A phenylalanine on one of the target's strands sits at the heart of this site, and the starting nanobody gathers its CDR2 and CDR3 loops around that ring. The target is a fungal polysaccharide biosynthesis domain-containing protein. Every structure and binding effect here comes from computation, not from measurement.

The target: MHHAETYFKLISSFDASKLRLTNIDDEILKDFEENFPEIDVLHLDEKHFKTPEAKEKWRVWINKYEKRVNEFNFGSLIRTDARDDYTEQNTMFGVRMQFYAIEIARNKKGLNDAVRKQ

The starting nanobody: EVQLVESGGGLVQPGGSLRLSCAASGRTFSSYEMAWFRQAPGQEREFVAGINVIGGRPLYADSVRGRFTNSRDNSKNTLYLQMNSLRAEDTAVYYCAARDLIDYSDDYGPSEFNYWGQGTLVTVSS

Folding the sequences together gives this model.
């Protein structure tokens, strides 16, 4: 998808820790860490996203942002391992709010430095 | 909320062709996954065709593969089903269905879809 390609160019070309993905990144990150402590953002485990229980937990969380984040529920591609590119094996389908939660956390922790050129 | 409106059903002879349309309103394809189902008299609804949301690859039930072509026009928010080489057993009410993208999975059973059109009748008969 075009969104993932554009995003990957940004994190591979610039200091990802300085990127703002939304106007409320700090709030999203705090809320995500409080509600999803089980998720290791370096390497995602699909059980935390794709089981019926996980989907319902995510749905409730995502819907809180309906009036606050543009395109909050659009489809998004999410890299499973922060250290690799968007290859077929390293890509999970998700929703835009999941993408924001994961990538904001990755950027704050410096985890996207692994794909930065140079 | 999404509304789904099917059109294009009718009476056609065996071997004939028909094109169904499903217009979606409310939200773009970027927030929903859509598919075609059908229900013949006395039978449960069954999956007919879909489009994989990741790669855009068409998916077909074995009974229609090679005869039906599923496609979409994102600018019109419309899903199409081109039905060729129609047979009497294709007689059914055809439904357009949708689900939120958080619910995406490889399971295309009718219980996995939350939004349904009213259906359009296709009759294949001499």
């Amino acid at each position: 998808m075009h969104h993932a390609e554009t995003y990957f160019k940004l994190i591979s070309s610039f200091d990802a820790s300085k990127l703002r993905l939304t106007n409320i990144d700090d709030e999203i990150l705090k809320d995500f860490e409080e509600n999803f402590p089980e998720i290791d953002v370096l390497h995602l485990d699909e059980k935390h996203f794709k089981t019926p229980e996980a989907k319902e937990k995510w749905r409730v969380w995502i819907n809180k942002y309906e009036k606050r984040v543009n395109e909050f529920n659009f489809g998004s591609l999410i890299r499973t391992d922060a250290r690799d590119d968007y290859t077929e094996q390293n890509t999970m389908f998700g929703v835009r709010m999941q993408f924001y939660a994961i990538e904001i956390a990755r950027n704050k922790k410096g985890l996207n430095d692994a794909v930065r050129k140079q | 909320e999404v509304q789904l409106v099917e059109s294009g059903g009718g009476l056609v002879q065996p071997g004939g062709s028909l094109r169904l349309s499903c217009a979606a309103s409310g939200r773009t394809f970027s927030s929903y996954e859509m598919a075609w189902f059908r229900q013949a008299p006395g039978q449960e609804r069954e999956f007919v065709a879909g489009i994989n949301v990741i790669g855009g690859r068409p998916l077909y039930a074995d009974s229609v593969r090679g005869r039906f072509t599923n496609s979409r026009d994102n600018s019109k928010n419309t899903l199409y089903l081109q039905m060729n080489s129609l047979r009497a057993e294709d007689t059914a009410v055809y439904y357009c269905a949708a689900r939120d993208l958080i619910d995406y999975s490889d399971d295309y059973g009718p219980s996995e879809f939350n939004y349904w059109g009213q259906g359009t009748l296709v009759t294949v008969s001499s």

Residues are numbered sequentially along each chain, not by an antibody scheme. The central phenylalanine is the target's F93. Nearby are a second ring, F74, on a loop, an acidic E66, and a helix carrying the basic K55 and R59. Each round mutates the template, meaning the best design so far, and compares the variant with it.

Round 1 tries L101D in the binder's CDR3, where the leucine rests against the target's F93. Once this mutation is adopted, the binder is predicted to bind far more loosely. No reliable pose emerges, and the template stays. A plausible reason is that a carboxylate pressed against a nonpolar ring gives up water and gets no countercharge in return.

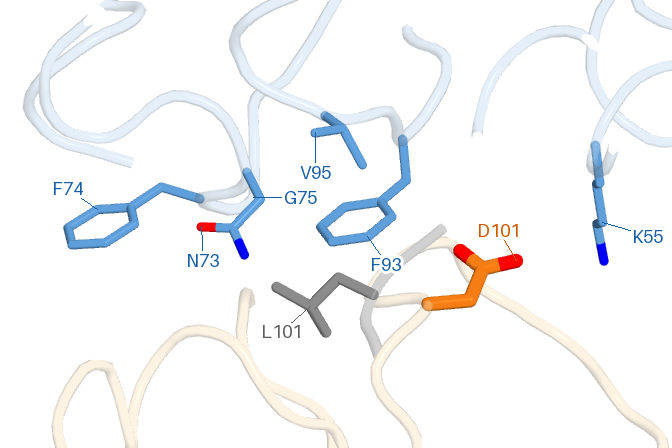
L101D laid onto the earlier design's pose, with the old side chain in gray, the new one in orange, and target residues including F74, F93 and V95 in blue. These views use one predicted model apiece and draw its polar contacts as dashes; the discussion ignores those that don't recur across predictions.

Round 2 pairs S30R in CDR1 with G55N in CDR2. The serine lies against the target's F74 and makes a backbone-to-backbone hydrogen bond with its G75, while the glycine has no lasting contact. If the binder takes on both mutations, its engagement with the target will likely be enhanced, so this variant becomes the template. R30 still leans on F74, though without the backbone bond, and N55 just grazes the target's M1. The binder's T28 now also meets F74, and its I54 reaches the target's L77. Fuller coverage of these nonpolar side chains may explain the gain, but neither mutation can be credited alone.

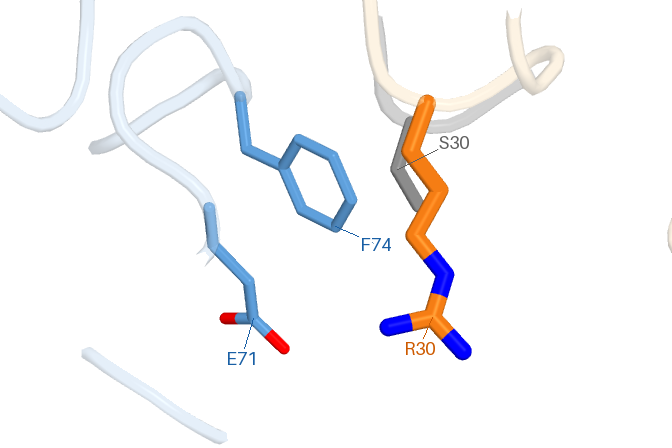
S30R beside the target's E71 and F74.

Round 3 tests I102Y in CDR3, where the isoleucine nestles against the target's K55 and V95. For this variant, predicted binding deteriorates sharply. It has no trustworthy pose and is dropped. Isoleucine is compact and branched, and a long, rigid tyrosine may simply not fit between the helix and the strand.

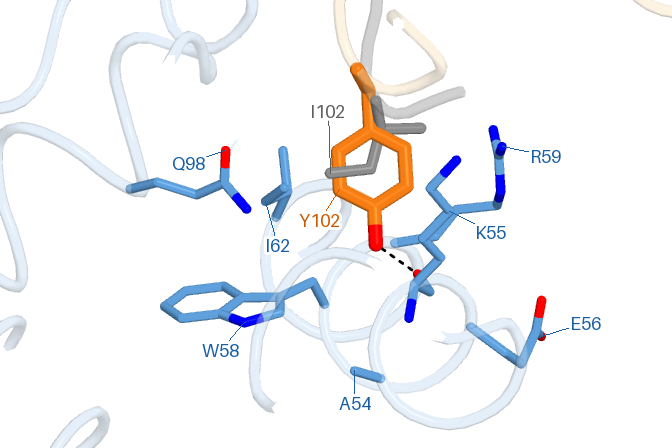
I102Y with the target's K55, W58, R59, I62 and Q98.

Round 4 combines R27Y in CDR1 with D103K in CDR3. In the template, R27 only brushes the target's N73, while D103 forms a salt bridge with the target's R59. All told, the variant is computed to bind much more weakly, and it is set aside without a dependable pose. Lysine puts a positive charge where R59 had a negative partner, which makes it a natural suspect, although this pair cannot separate its effect from the tyrosine's.

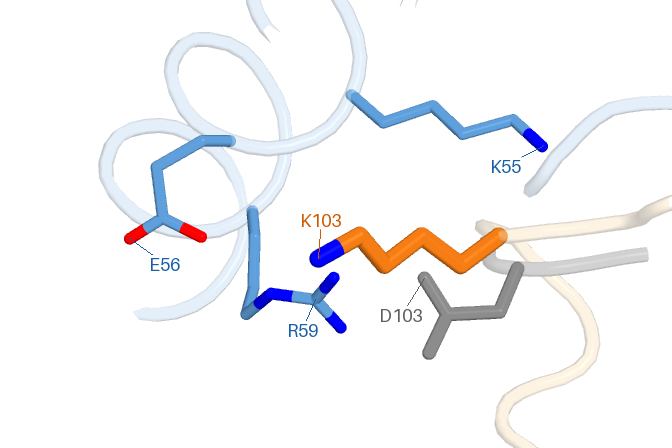
D103K laid onto the earlier design's pose, near the target's K55, E56 and R59.

Round 5 makes Y104L in CDR3. The tyrosine sits against the target's F93, and its backbone hydrogen-bonds to the target's K55. The model suggests that this mutation leaves the binder less able to bind, so the template holds. Leucine keeps both contacts, and changes elsewhere cut both ways. The binder's R27 pairs with E66, S31 bonds to N73 and I102 reaches W58, while I54 leaves L77 and L101 leaves F74. These contacts give no clear explanation, though a flat ring may suit F93 better than a branched chain does.

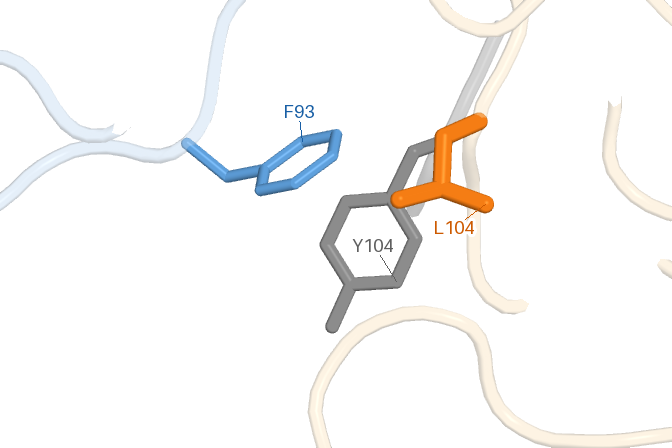
Y104L next to the target's F93.

Round 6 brings V53F and I54K to CDR2. Both original residues touch the target's F93, and I54 also touches its L77. With the pair adopted, the binder is expected to bind about as before, and the template is unchanged. F53 stays on F93, while K54 trades its nonpolar contacts for a hydrogen bond to the backbone of the target's T91. The binder's Y104 loses its bond to K55. This edge of the site may be permissive, or a gain and a loss may be cancelling.

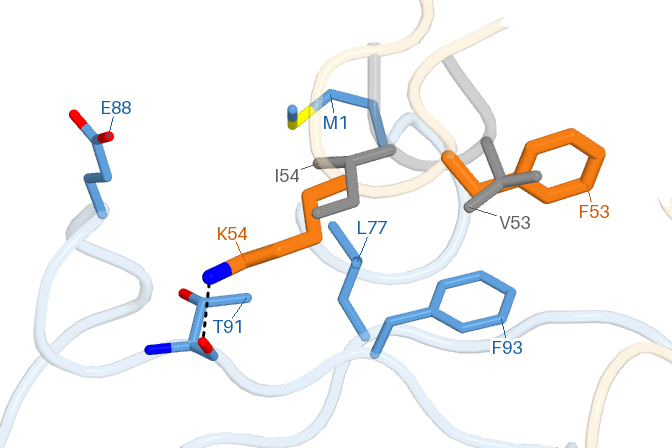
V53F and I54K with the target's L77, E88, T91 and F93.

Round 7 joins R27L with I102Y. The arginine has only a glancing contact with the target's N73, and the isoleucine sits against its K55 and V95. If the binder takes on both, its predicted engagement is severely impaired. No credible pose appears, and neither mutation is kept. Since I102Y did similar damage alone, it is enough to account for this result, and we learn little about leucine at 27.

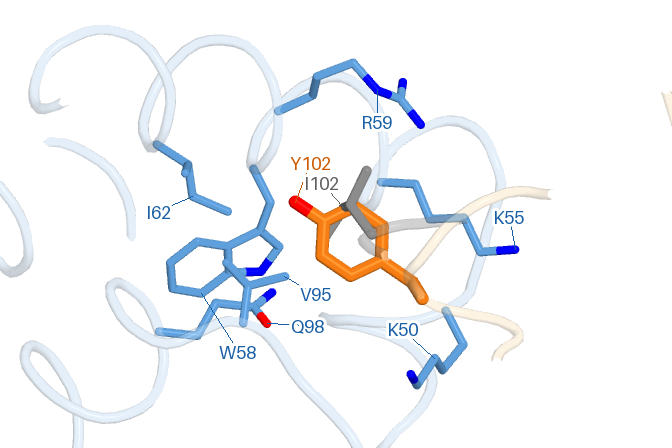
I102Y among the target's K55, W58, R59, I62 and V95.

Round 8 tries D103R alone, replacing the aspartate that pairs with the target's R59. For this variant, binding probably deteriorates a great deal. The pose is again unreliable, and the template stays. This time the position is isolated, and the result agrees with round 4. A positive side chain here both removes the salt bridge and faces the target's K55 and R59, where it is likely repelled.

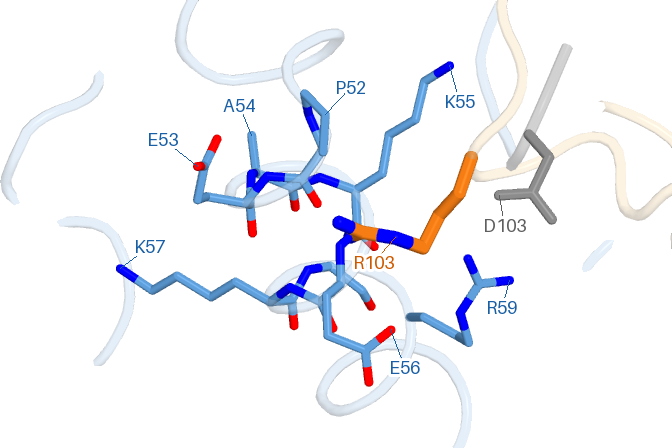
D103R laid onto the earlier design's pose, alongside the target's K55, E56 and R59.

Round 9 tests Y104H, at the tyrosine that contacts the target's F93 and bonds through its backbone to K55. All told, this variant is predicted to bind more strongly, and it becomes the template. Histidine preserves both contacts. In CDR1, R27 gains a salt bridge with the target's E66 and S31 a hydrogen bond to its N73, while the binder's I54 slips off F93. Those same CDR1 bonds appeared with Y104L, so they cannot be the whole story. Comparing the three side chains suggests that a small, flat ring fits this spot best.

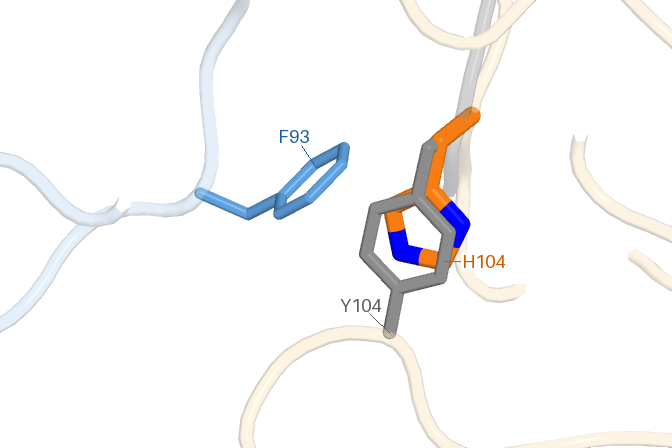
Y104H next to the target's F93.

Round 10 makes L101V, where the leucine now spans the target's F74 and F93. The variant is expected to leave the binder about as able to bind, and it is not carried forward. Valine gives up F74 but touches G75, F93 and V95. The binder's R30 picks up a backbone bond with G75, and its I54 moves from L77 to T91 and F93. A shorter side chain seems to rearrange the packing at little net cost.

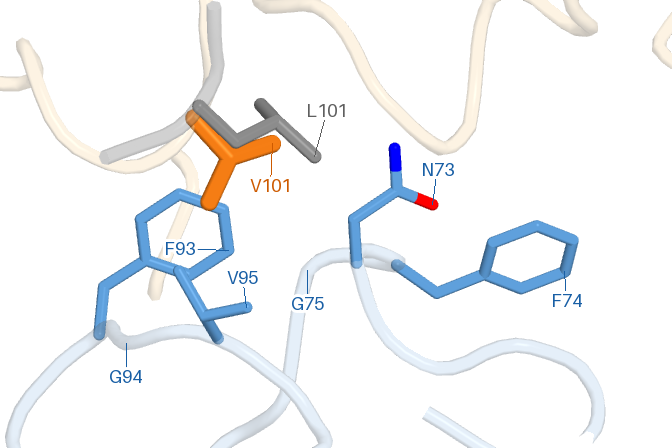
L101V with the target's F74, G75, F93 and V95.

Round 11 tries R27I, at the arginine now paired with the target's E66. Once this mutation is adopted, the modelled binder holds the target far more loosely, so the arginine stays. Isoleucine finds no stable partner. The binder's T28 and L101 both come off F74, and S31 merely touches N73 instead of bonding to it. A new backbone bond from R30 to G75 and a contact between I102 and the target's I62 do not compensate. The long, charged arginine appears to tether CDR1 and so support its neighbors.

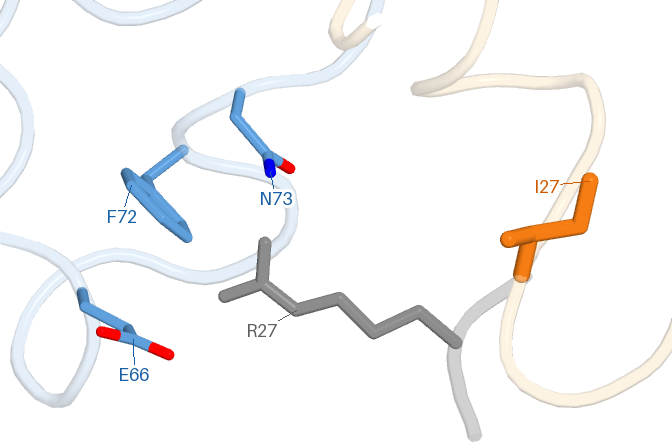
R27I near the target's E66, F72 and N73.

Round 12 tests S31I in CDR1, where the serine hydrogen-bonds to the target's N73. If the binder takes on this mutation, its engagement will likely be impaired, and the template holds. Isoleucine reaches the target's I62, F72, N73 and V95, but the whole pose shifts. CDR2 gains a backbone bond to G75 and packing against G75 and F93, while R27 loses E66 and both T28 and R30 leave F74. The larger side chain seems to win its own contacts by displacing the rest of its loop.

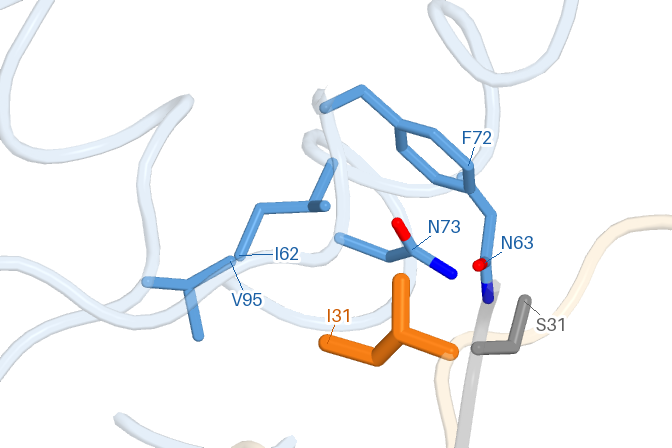
S31I with the old binder laid onto the new pose, among the target's I62, F72, N73 and V95.

Round 13 puts S31R at the same serine, the partner of the target's N73. For this variant, computed binding falls off steeply, and it is discarded. Arginine lies against F74 instead of bonding to N73. The R27 salt bridge with E66 disappears again, as does the contact between the binder's I54 and the target's L77. With two chemically different replacements both predicted to hurt, the likely lesson is that position 31 needs to stay small.

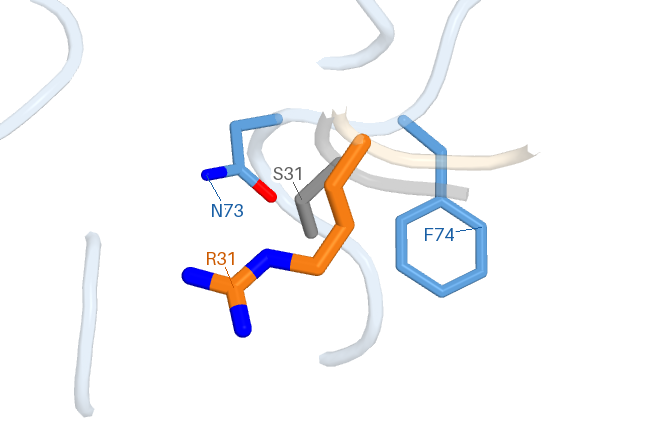
S31R beside the target's N73 and F74.

Round 14 makes L101N, at the leucine resting on the target's F74 and F93. All told, the variant is predicted to bind more strongly, and it takes over as the template. Asparagine hydrogen-bonds to the backbone of the target's N73 while packing against G75 and F93. The binder's I54 shifts from L77 to T91 and F93, but it did that with valine too, which points to the new hydrogen bond as the difference. Asparagine is nearly the same shape as the aspartate of round 1, yet it is neutral and can donate a hydrogen bond. Although the templates differ, that contrast suggests this spot welcomes polarity but not a negative charge.

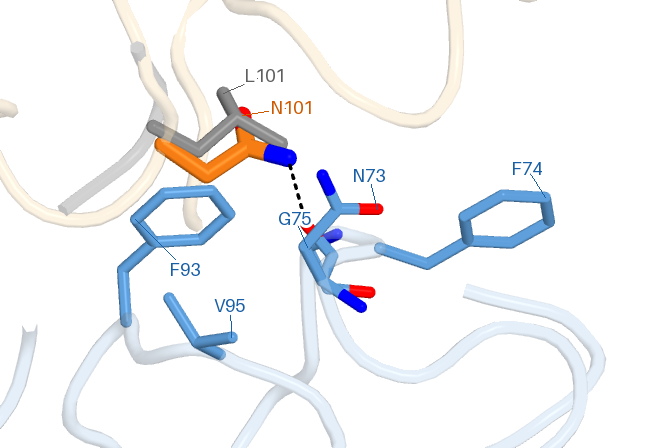
L101N with the target's N73, F74, G75 and F93.

Round 15 tries I54V in CDR2, where the isoleucine covers the target's T91, M92 and F93. The model leaves this binder roughly as able to bind as the template, which stays. Valine retains only T91, and the binder's R30 ends up near the like-charged R96 of the target. Neither change seems to cost much, in keeping with the tolerance seen at position 54 in round 6.

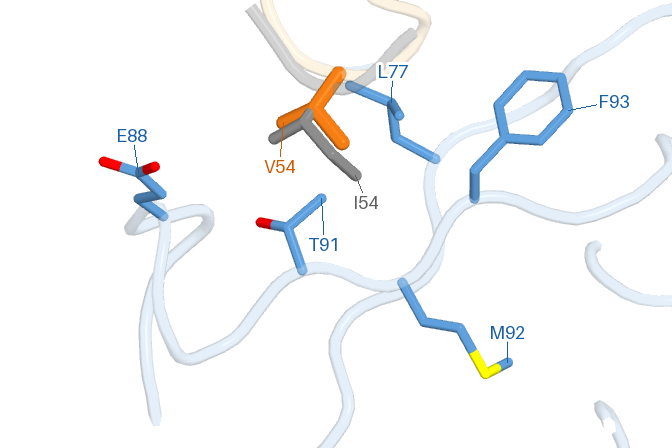
I54V with the target's T91, M92 and F93.

Round 16 tests R30E in CDR1, where the arginine leans on the target's F74. With this mutation adopted, the binder is predicted to bind much as before, so R30 remains. Glutamate also rests on F74, and it adds a backbone-to-backbone hydrogen bond with G75. Since reversing the charge makes so little difference, what counts here is probably the side chain's nonpolar stem lying against the ring.

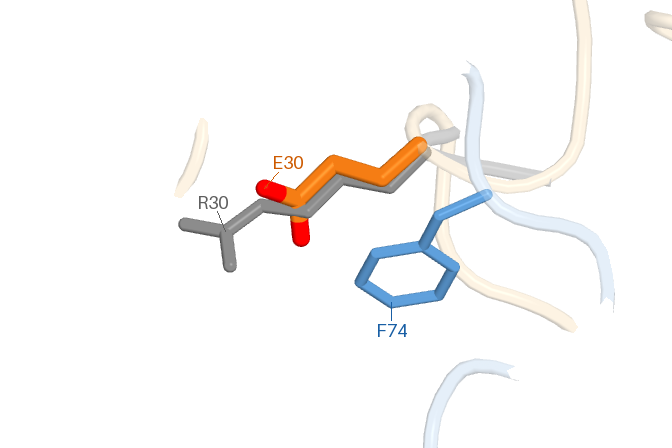
R30E beside the target's F74.

The best design overall is the round 14 template, which carries S30R, G55N, Y104H and L101N. It is predicted to bind far better than the starting nanobody, and its interface is modelled with confidence. In that model the binder's N55 also hydrogen-bonds to the target's E88, and its D100 joins D103 in pairing with R59.

Its sequence: EVQLVESGGGLVQPGGSLRLSCAASGRTFRSYEMAWFRQAPGQEREFVAGINVINGRPLYADSVRGRFTNSRDNSKNTLYLQMNSLRAEDTAVYYCAARDNIDHSDDYGPSEFNYWGQGTLVTVSS

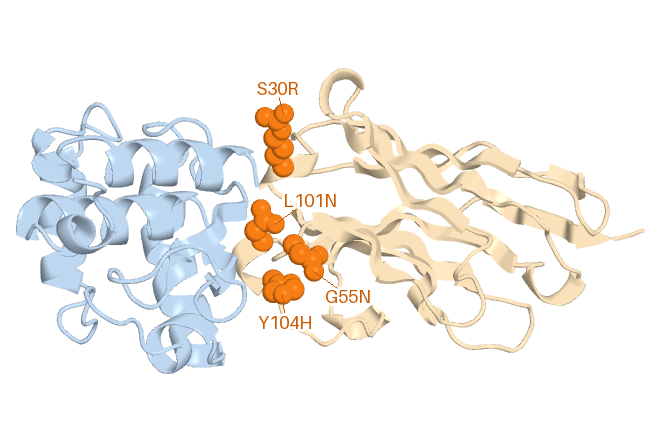
The whole final complex, with the target in pale blue, the binder in pale orange, and the side chains that differ from the start as orange spheres.

For this target, the predictions favor a binder that covers F93 and F74 and secures that patch with well-placed polar contacts. In CDR3, that means a neutral hydrogen-bond donor such as asparagine at 101, a compact nonpolar residue such as isoleucine at 102, an acid at 103 facing the target's R59, and a small ring such as histidine at 104 against its F93. In CDR1, it means arginine at 27 to reach the target's E66 and a small serine at 31 to bond with its N73. Binder position 30 accepts either charge on a side chain that lies against F74, and positions 53 and 54 appear to allow some variety. The predictions argue against a negative charge at 101, a bulky tyrosine at 102, a positive charge at 103, leucine at 104, a nonpolar replacement at 27, and a large side chain at 31.